# Sequence changes at the interface between a nanobody and Paramecium FAD synthase

The target was FAD synthase from *Paramecium*, possibly a single domain of it, and the binder was a nanobody of 113 residues. All structures and outcomes described here were computed, the effect of each sequence change being inferred from how a structure prediction model judged the interface; nothing was measured.

Target sequence: MDNQNSQPSTILFQEAIDFLVKIFQIFKFPQIKICFNGGKDATVVLYLAKMALEKLQISREIECIYFKEKQPFPEIIEFMEQQKKALNLQIVECKGCVKENLQNQVQLQAVIMGTRRSDPHGKTLNLISITDNNYPSLLRINPILEWNYSQIWEFIRTFNIPYCSLYDQGYMCLGEVGKTQPDKNYKIGMKPWEFDPQFERQNRE

Starting design: DVQLQASGGGSVQAGGSLRLSCVASQNVLSALSMGWYRQVPGSQRERVALIMVSDIVYAGSVEGRFTISRDNAKNSIYLQMNNLKPEDSAVYYCRALQGGEYWGQGTQVTVSS

Residues are numbered sequentially along each chain, not by an antibody scheme. In the starting model, the nanobody sat on target helices carrying I17, Y47, M51, E54 and K55, beside a loop with N160 and P162. From CDR1, L32 packed among target Y47, M51, F155, F159 and I161, while S33 hydrogen-bonded to target E54. From CDR2, M52 lay on M51 and K55, V53 on I17 and F159, and S54 and D55 both hydrogen-bonded to Q14. D55 also formed a salt bridge with K55, although D18 placed a like charge nearby. In CDR3, R95 formed a salt bridge with target E54, L97 packed on K50, and the backbone of G99 hydrogen-bonded to Y47. Framework R47 hydrogen-bonded to the backbone of target E54 and K55. This design was the first baseline.

## 1. S33V/M52Q

The first round changed CDR1 and CDR2 together. S33 packed on target M51 and hydrogen-bonded to E54; M52 packed on M51 and K55.

Predicted binding was much weaker, and the baseline stayed in place. The model gave no reliable placement for either new residue. Valine cannot hydrogen-bond through its side chain, so losing the link to target E54 may have contributed.

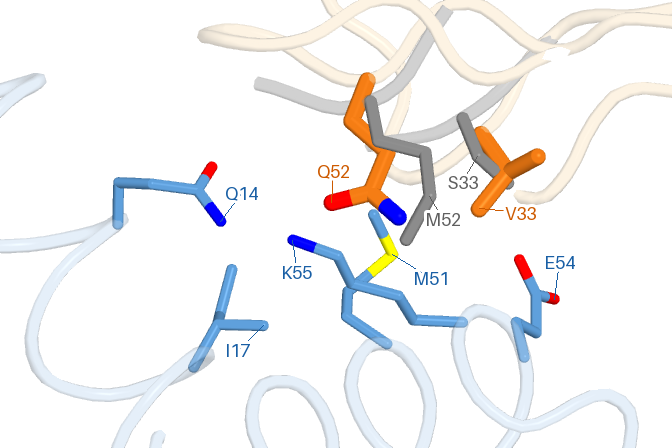
Close-up of S33V and M52Q laid onto the earlier design's pose, with the old side chains in gray, the new ones in orange, and target residues Q14, I17, M51, E54 and K55 in blue. In every panel, a dashed line is a polar contact in that particular model; the text goes by what most predictions agree on, which may be fewer bonds.

## 2. S54E/G99V

This round paired a CDR2 substitution with one in CDR3. S54 hydrogen-bonded to target Q14, and G99 met Y47 only through its backbone.

The modelled interface improved greatly, and both substitutions were carried into the new baseline. E54 of the binder now hydrogen-bonded to and packed on target T10, while V99 packed on Y47, A86 and P162. Valine probably helped by offering a hydrophobic side chain where glycine has none, but the two effects were not separated.

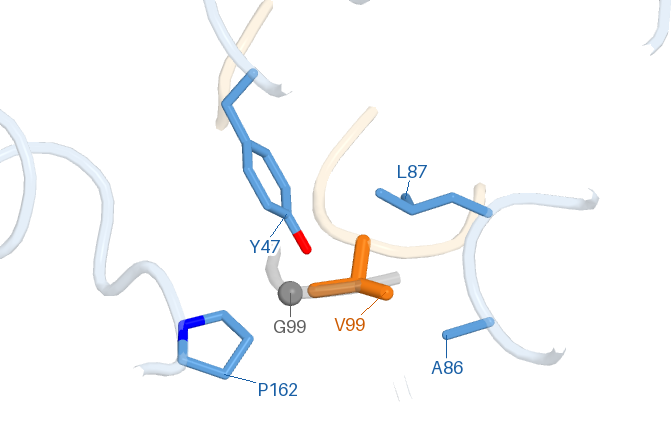
Close-up of G99V, with target residues Y47, A86, L87 and P162 drawn.

## 3. A31V/E54L/R95N/V99F

Four substitutions were made to the new baseline. A31 in CDR1 lay at the edge of target F159, binder E54 held T10, R95 formed its salt bridge with target E54, and V99 packed on Y47, A86 and P162.

The set was predicted to be highly damaging and was dropped. V31 changed little, and L54 packed on N5, T10, I11 and Q14. N95 made no steady contact, and F99 kept only P162. The loss of the charge pairing at position 95 is a plausible cause, though not an isolated one.

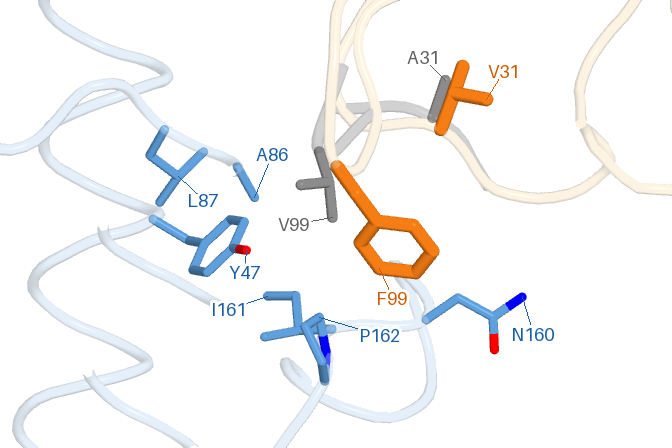
Close-up of A31V and V99F, with target residues Y47, A86, L87, N160, I161 and P162 drawn.

## 4. S30Y/S33H/Q98I/V99W

Here CDR1 and CDR3 changed together. S30 packed on target F159, S33 was now only at the margin of E54, Q98 lay near K50, and V99 filled its place by Y47, A86 and P162.

Predicted binding was greatly reduced, so the baseline was kept. Y30 reached F159 and N160, H33 packed on target E54, and I98 made only marginal contact with Y47. W99 packed on N160 and P162 but lost Y47 and A86, perhaps because tryptophan is too large for the space valine occupied.

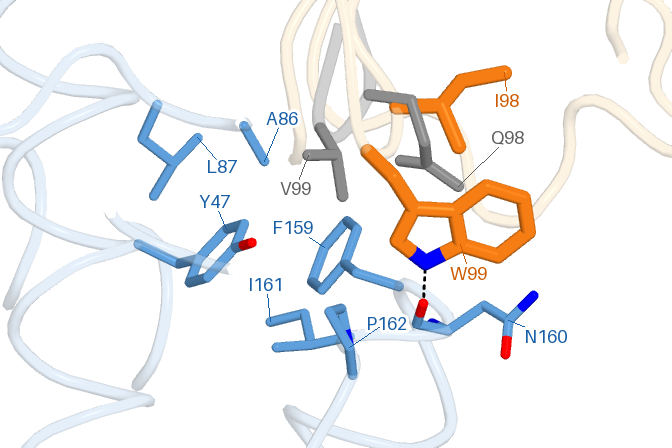
Close-up of Q98I and V99W, with target residues Y47, A86, L87, F159, N160, I161 and P162 drawn.

## 5. A31L/L32F/D55L/V99G

In the baseline, A31 brushed target F159, L32 packed on Y47, K50, M51 and F159, and D55 paired with K55 despite nearby D18. V99 was returned to the original glycine.

The modelled interface deteriorated sharply, and none of the four was retained. No dependable pose emerged. Leucine at position 55 cannot form the salt bridge with target K55, which may be part of the explanation.

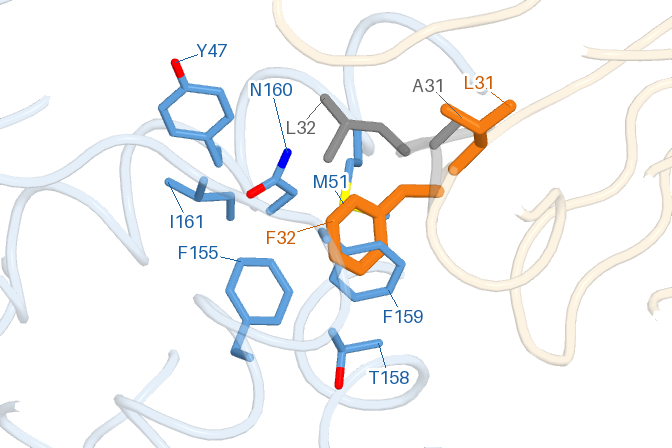
Close-up of A31L and L32F laid onto the earlier design's pose, with target residues Y47, M51, F155, T158, F159, N160 and I161 drawn.

## 6. L32Y/V99E

Two hydrophobic contact residues were replaced: L32, set among target Y47, K50, M51 and F159, and V99, against Y47, A86 and P162.

The pair was predicted to impair binding severely, leaving the baseline unchanged. Neither residue had a trustworthy placement. A charged glutamate is likely to be a poor match for the largely hydrophobic surroundings of V99.

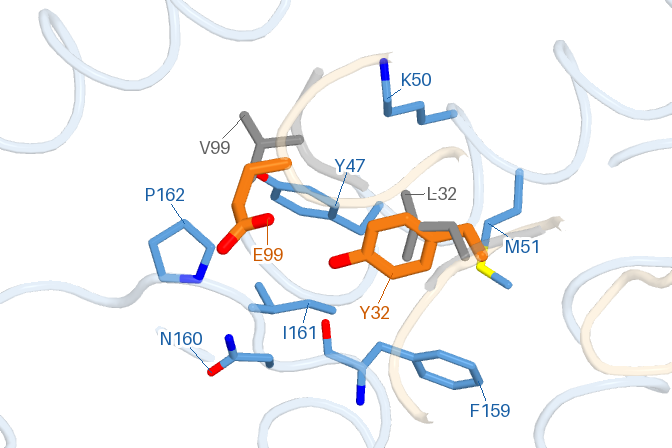
Close-up of L32Y and V99E laid onto the earlier design's pose, with target residues Y47, K50, M51, F159, N160, I161 and P162 drawn.

## 7. R95N/V99M

Both substitutions fell in CDR3, where R95 bridged to target E54 and V99 packed on Y47, A86 and P162.

Predicted binding was far weaker, and the earlier sequence remained the baseline. N95 found no steady partner, and M99 moved to N160 and P162. Framework R47 also lost its hydrogen bond to the backbone of target E54. Asparagine carries no charge to pair with E54, a likely weakness of this variant.

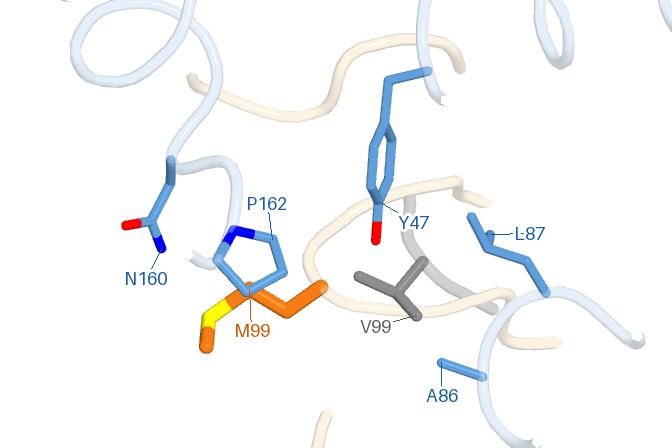
Close-up of V99M, with target residues Y47, A86, L87, N160 and P162 drawn.

## 8. V53L/E54D/V57I/V99R

Three CDR2 substitutions were joined by one in CDR3. V53 and binder E54 both packed on target T10, E54 also hydrogen-bonding to it; V57 grazed K55, and V99 held its hydrophobic site.

The combination was predicted to be strongly disadvantageous and was not adopted. This was despite L53 packing on F13, Q14, I17, M51 and F159, and I57 packing on K55. D54 barely reached T10. R99 hydrogen-bonded to N160, yet lost Y47 and A86; its charge probably suited that hydrophobic spot poorly.

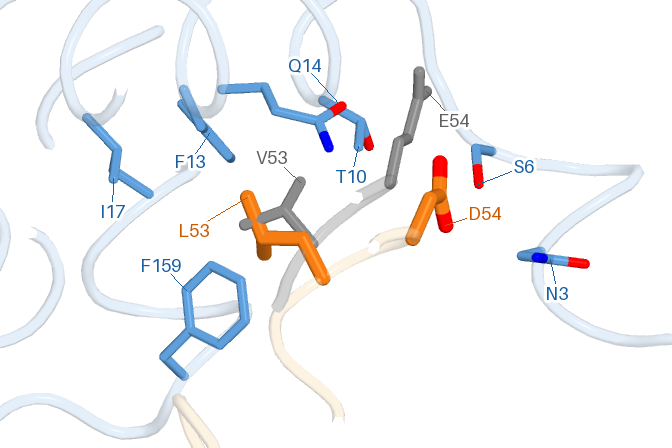
Close-up of V53L and E54D, with target residues N3, S6, T10, F13, Q14, I17 and F159 drawn.

## 9. R95T/V99W

This round again altered R95, the partner of target E54, and V99, the neighbor of Y47, A86 and P162.

The modelled interface was much poorer, so the baseline stood. The whole pose shifted, T95 made no steady contact, and W99 kept only P162. L32 gained F155 and I161 but lost K50. Loss of the positive charge at position 95 may again have mattered.

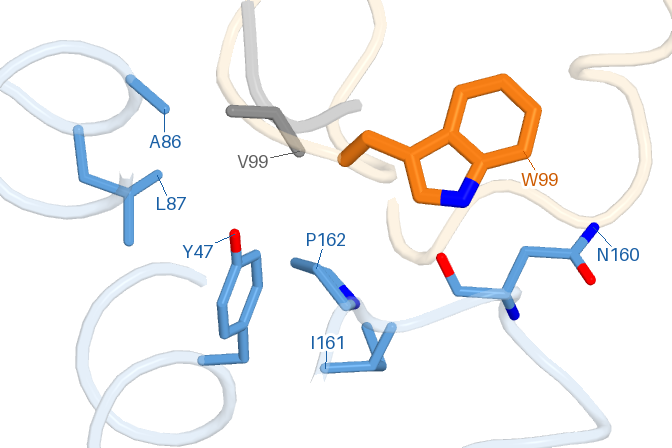
Close-up of V99W, with target residues Y47, A86, L87, N160, I161 and P162 drawn.

## 10. M52F/E54S/D55R/V99R

M52 packed on target I17, M51, E54 and K55; binder E54 held T10; D55 paired with K55; and V99 sat by Y47, A86 and P162.

Binding was predicted to be drastically impaired, and all four substitutions were discarded. The model settled on no credible arrangement. Arginine at position 55 would replace an attraction to target K55 with a repulsion, one probable problem among several changes.

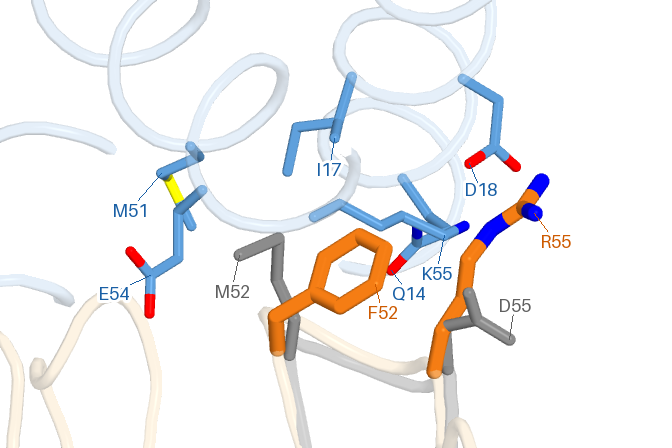
Close-up of M52F and D55R laid onto the earlier design's pose, with target residues Q14, I17, D18, M51, E54 and K55 drawn.

## 11. S30Q/S33Y

Only CDR1 changed. S30 packed on target F159, and S33 lay at the margin of E54.

Predicted binding fell a long way, and the baseline was retained. Q30 packed on N160 instead of F159, and Y33 packed on target E54. Elsewhere, L32 lost K50, and M52 lost I17 and E54. The bulk of tyrosine may have disturbed these neighbors, though the contacts alone do not account for so large a drop.

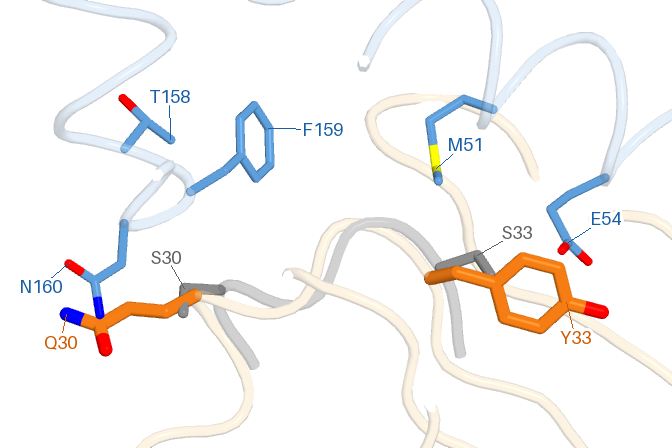
Close-up of S30Q and S33Y, with target residues M51, E54, T158, F159 and N160 drawn.

## 12. E54D/V57I/Q98T/V99R

Binder E54 contacted target T10, V57 and Q98 only skirted K55 and K50 respectively, and V99 packed on Y47, A86 and P162.

The outcome was a large predicted loss, with no change of baseline. D54 kept its hydrogen bond to T10, and I57 packed on K55, but T98 had no steady contact. R99 packed only on N160, so the loss of hydrophobic contact there is a reasonable suspect.

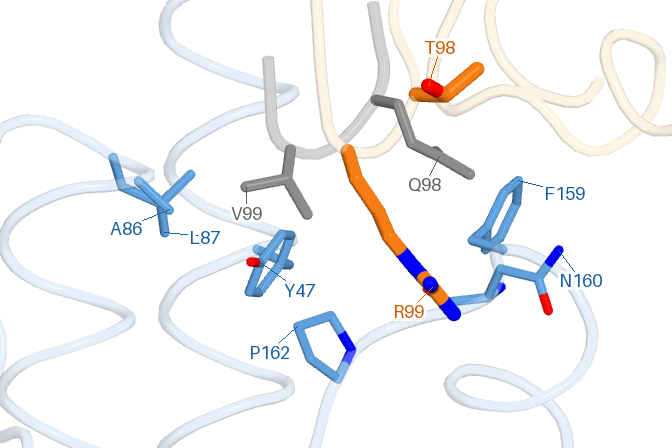
Close-up of Q98T and V99R, with target residues Y47, A86, L87, F159, N160 and P162 drawn.

## 13. S33H/V99W

S33 sat at the edge of target E54, and V99 lay against Y47, A86 and P162. Both were replaced by larger aromatic residues.

The pair was predicted to be very damaging, and the baseline carried on. The model could not place either residue with confidence. Excess size is a possible cause, but without a reliable pose it remains tentative.

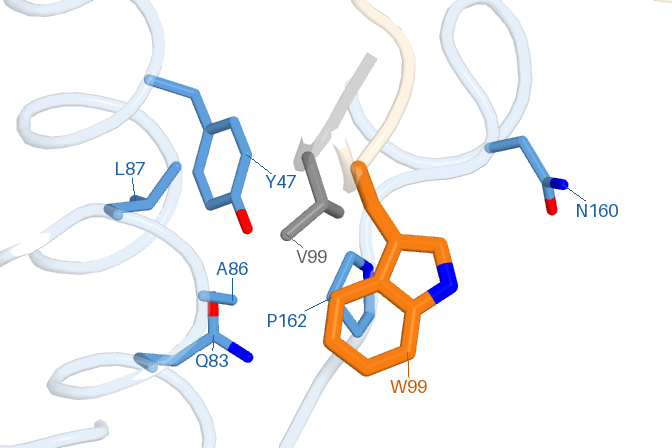
Close-up of V99W, with target residues Y47, Q83, A86, L87, N160 and P162 drawn.

## 14. A31L/M52L/V53L/D55E

A31 barely met target F159, M52 packed on I17, M51, E54 and K55, V53 packed on T10, and D55 paired with K55.

Predicted binding was stronger, by a clear margin, and all four substitutions entered the baseline. L31 changed little, and L52 kept I17 and M51. L53 packed on F13, Q14, I17 and F159. E55 kept the salt bridge with K55 and hydrogen-bonded to Q14, with D18 still close. The larger hydrophobic side chain at position 53 probably helped, though the set was not dissected.

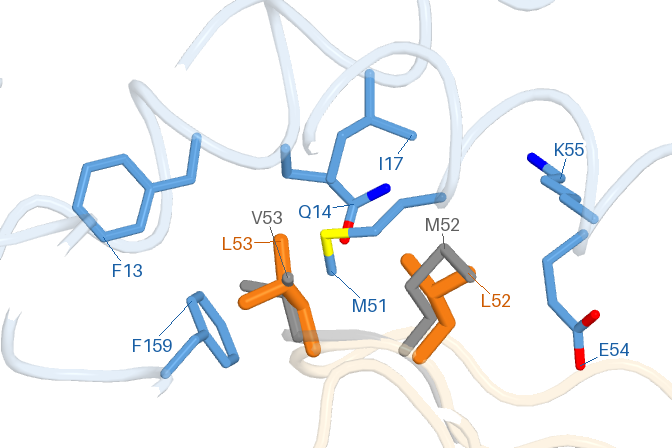
Close-up of M52L and V53L, with target residues F13, Q14, I17, M51, E54, K55 and F159 drawn.

## 15. L52F/L53N/E54T/V99L

L52 now packed on target I17 and M51, L53 on F13, Q14, I17 and F159, and binder E54 on T10. V99 held Y47, A86 and P162, with a backbone hydrogen bond to K50.

The modelled interface worsened greatly, and the baseline was left alone. No convincing pose was found. Polar asparagine was probably a poor substitute for leucine beside F13, I17 and F159.

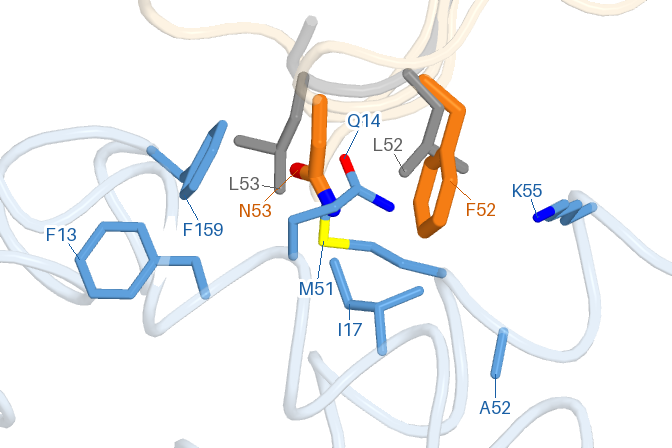
Close-up of L52F and L53N laid onto the earlier design's pose, with target residues F13, Q14, I17, M51, A52, K55 and F159 drawn.

## 16. M34I/I56L/V57I/Q98S

M34 and I56 made no steady contact with the target. V57 only grazed K55, while the side chain of Q98 hydrogen-bonded to the backbone of F159.

The set was predicted to be advantageous, a clear gain, and became the baseline. I57 packed on K55, perhaps aided by its slightly larger side chain. However, S98 lost the bond to F159, and V99 lost A86 and its bond to K50, so the contacts explain the improvement only in part.

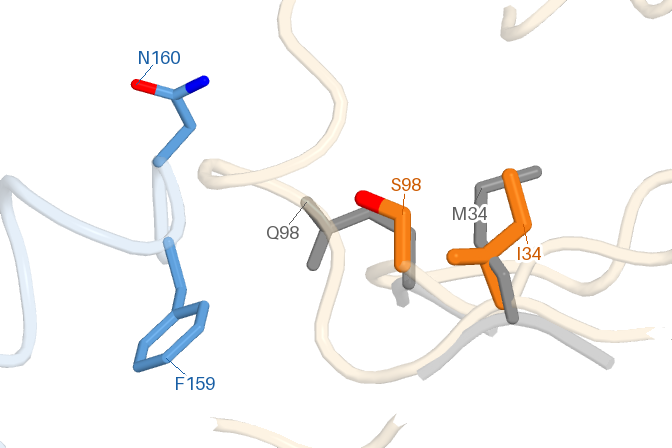
Close-up of M34I and Q98S, with target residues F159 and N160 drawn.

## 17. L29A/L50P

L29 in CDR1 lay at the fringe of target T158 and F159, and L50 in CDR2 at that of E54.

Predicted binding was reduced, plainly but less drastically than in most losing rounds, and the baseline was kept. A29 still touched the same residues lightly, and P50 had no steady contact. L52 gained E54 and K55, but S33 lost its hydrogen bond to target E54, a possible reason for the decline.

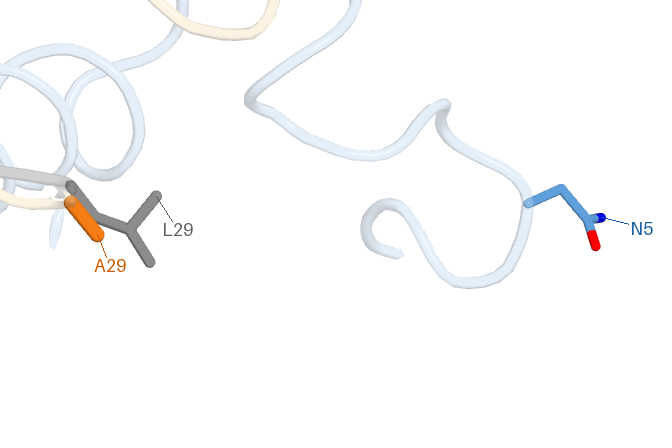
Close-up of L29A, with target residue N5 drawn.

## The final design

The best design was therefore the baseline from round 16, with a confidently modelled interface and much stronger predicted binding than the starting design.

Final design: DVQLQASGGGSVQAGGSLRLSCVASQNVLSLLSIGWYRQVPGSQRERVALILLEELIYAGSVEGRFTISRDNAKNSIYLQMNNLKPEDSAVYYCRALSVGEYWGQGTQVTVSS

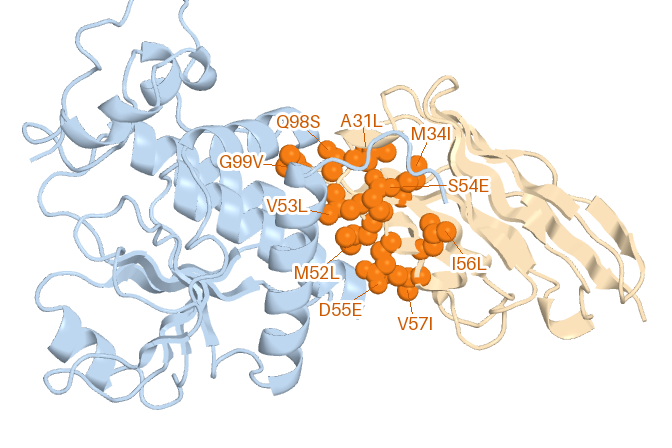
The whole final complex, with the target in pale blue, the binder in pale orange, and the side chains that differ from the start shown as orange spheres.

## What this target wants from a binder

No substitution was tested alone, so these lessons are what the predictions favor, not isolated effects.

The interface rests on hydrophobic contacts framed by charge pairs. At position 32, leucine suits the site formed by target Y47, K50, M51 and F159; sets containing phenylalanine or tyrosine there fared badly. At position 99, valine is favored beside Y47 and P162. Every set that replaced it, whether with a larger, charged or smaller residue, lost heavily. At positions 52 and 53, leucines fit the ground around I17, M51, F13 and F159, although V53L also appeared in a losing set. Asparagine at 53, and glutamine or phenylalanine at 52, are best avoided.

The charged positions call for matching partners. R95 should stay positive to face target E54, and position 55 should stay acidic to pair with K55, with glutamate present in the best design. Glutamate at position 54 is favored near T10, since every set replacing it lost. Serine at position 33 is the safest choice beside target E54, as valine, histidine and tyrosine all appeared in losing sets. Isoleucine at 57 is acceptable, but it did not rescue poor combinations.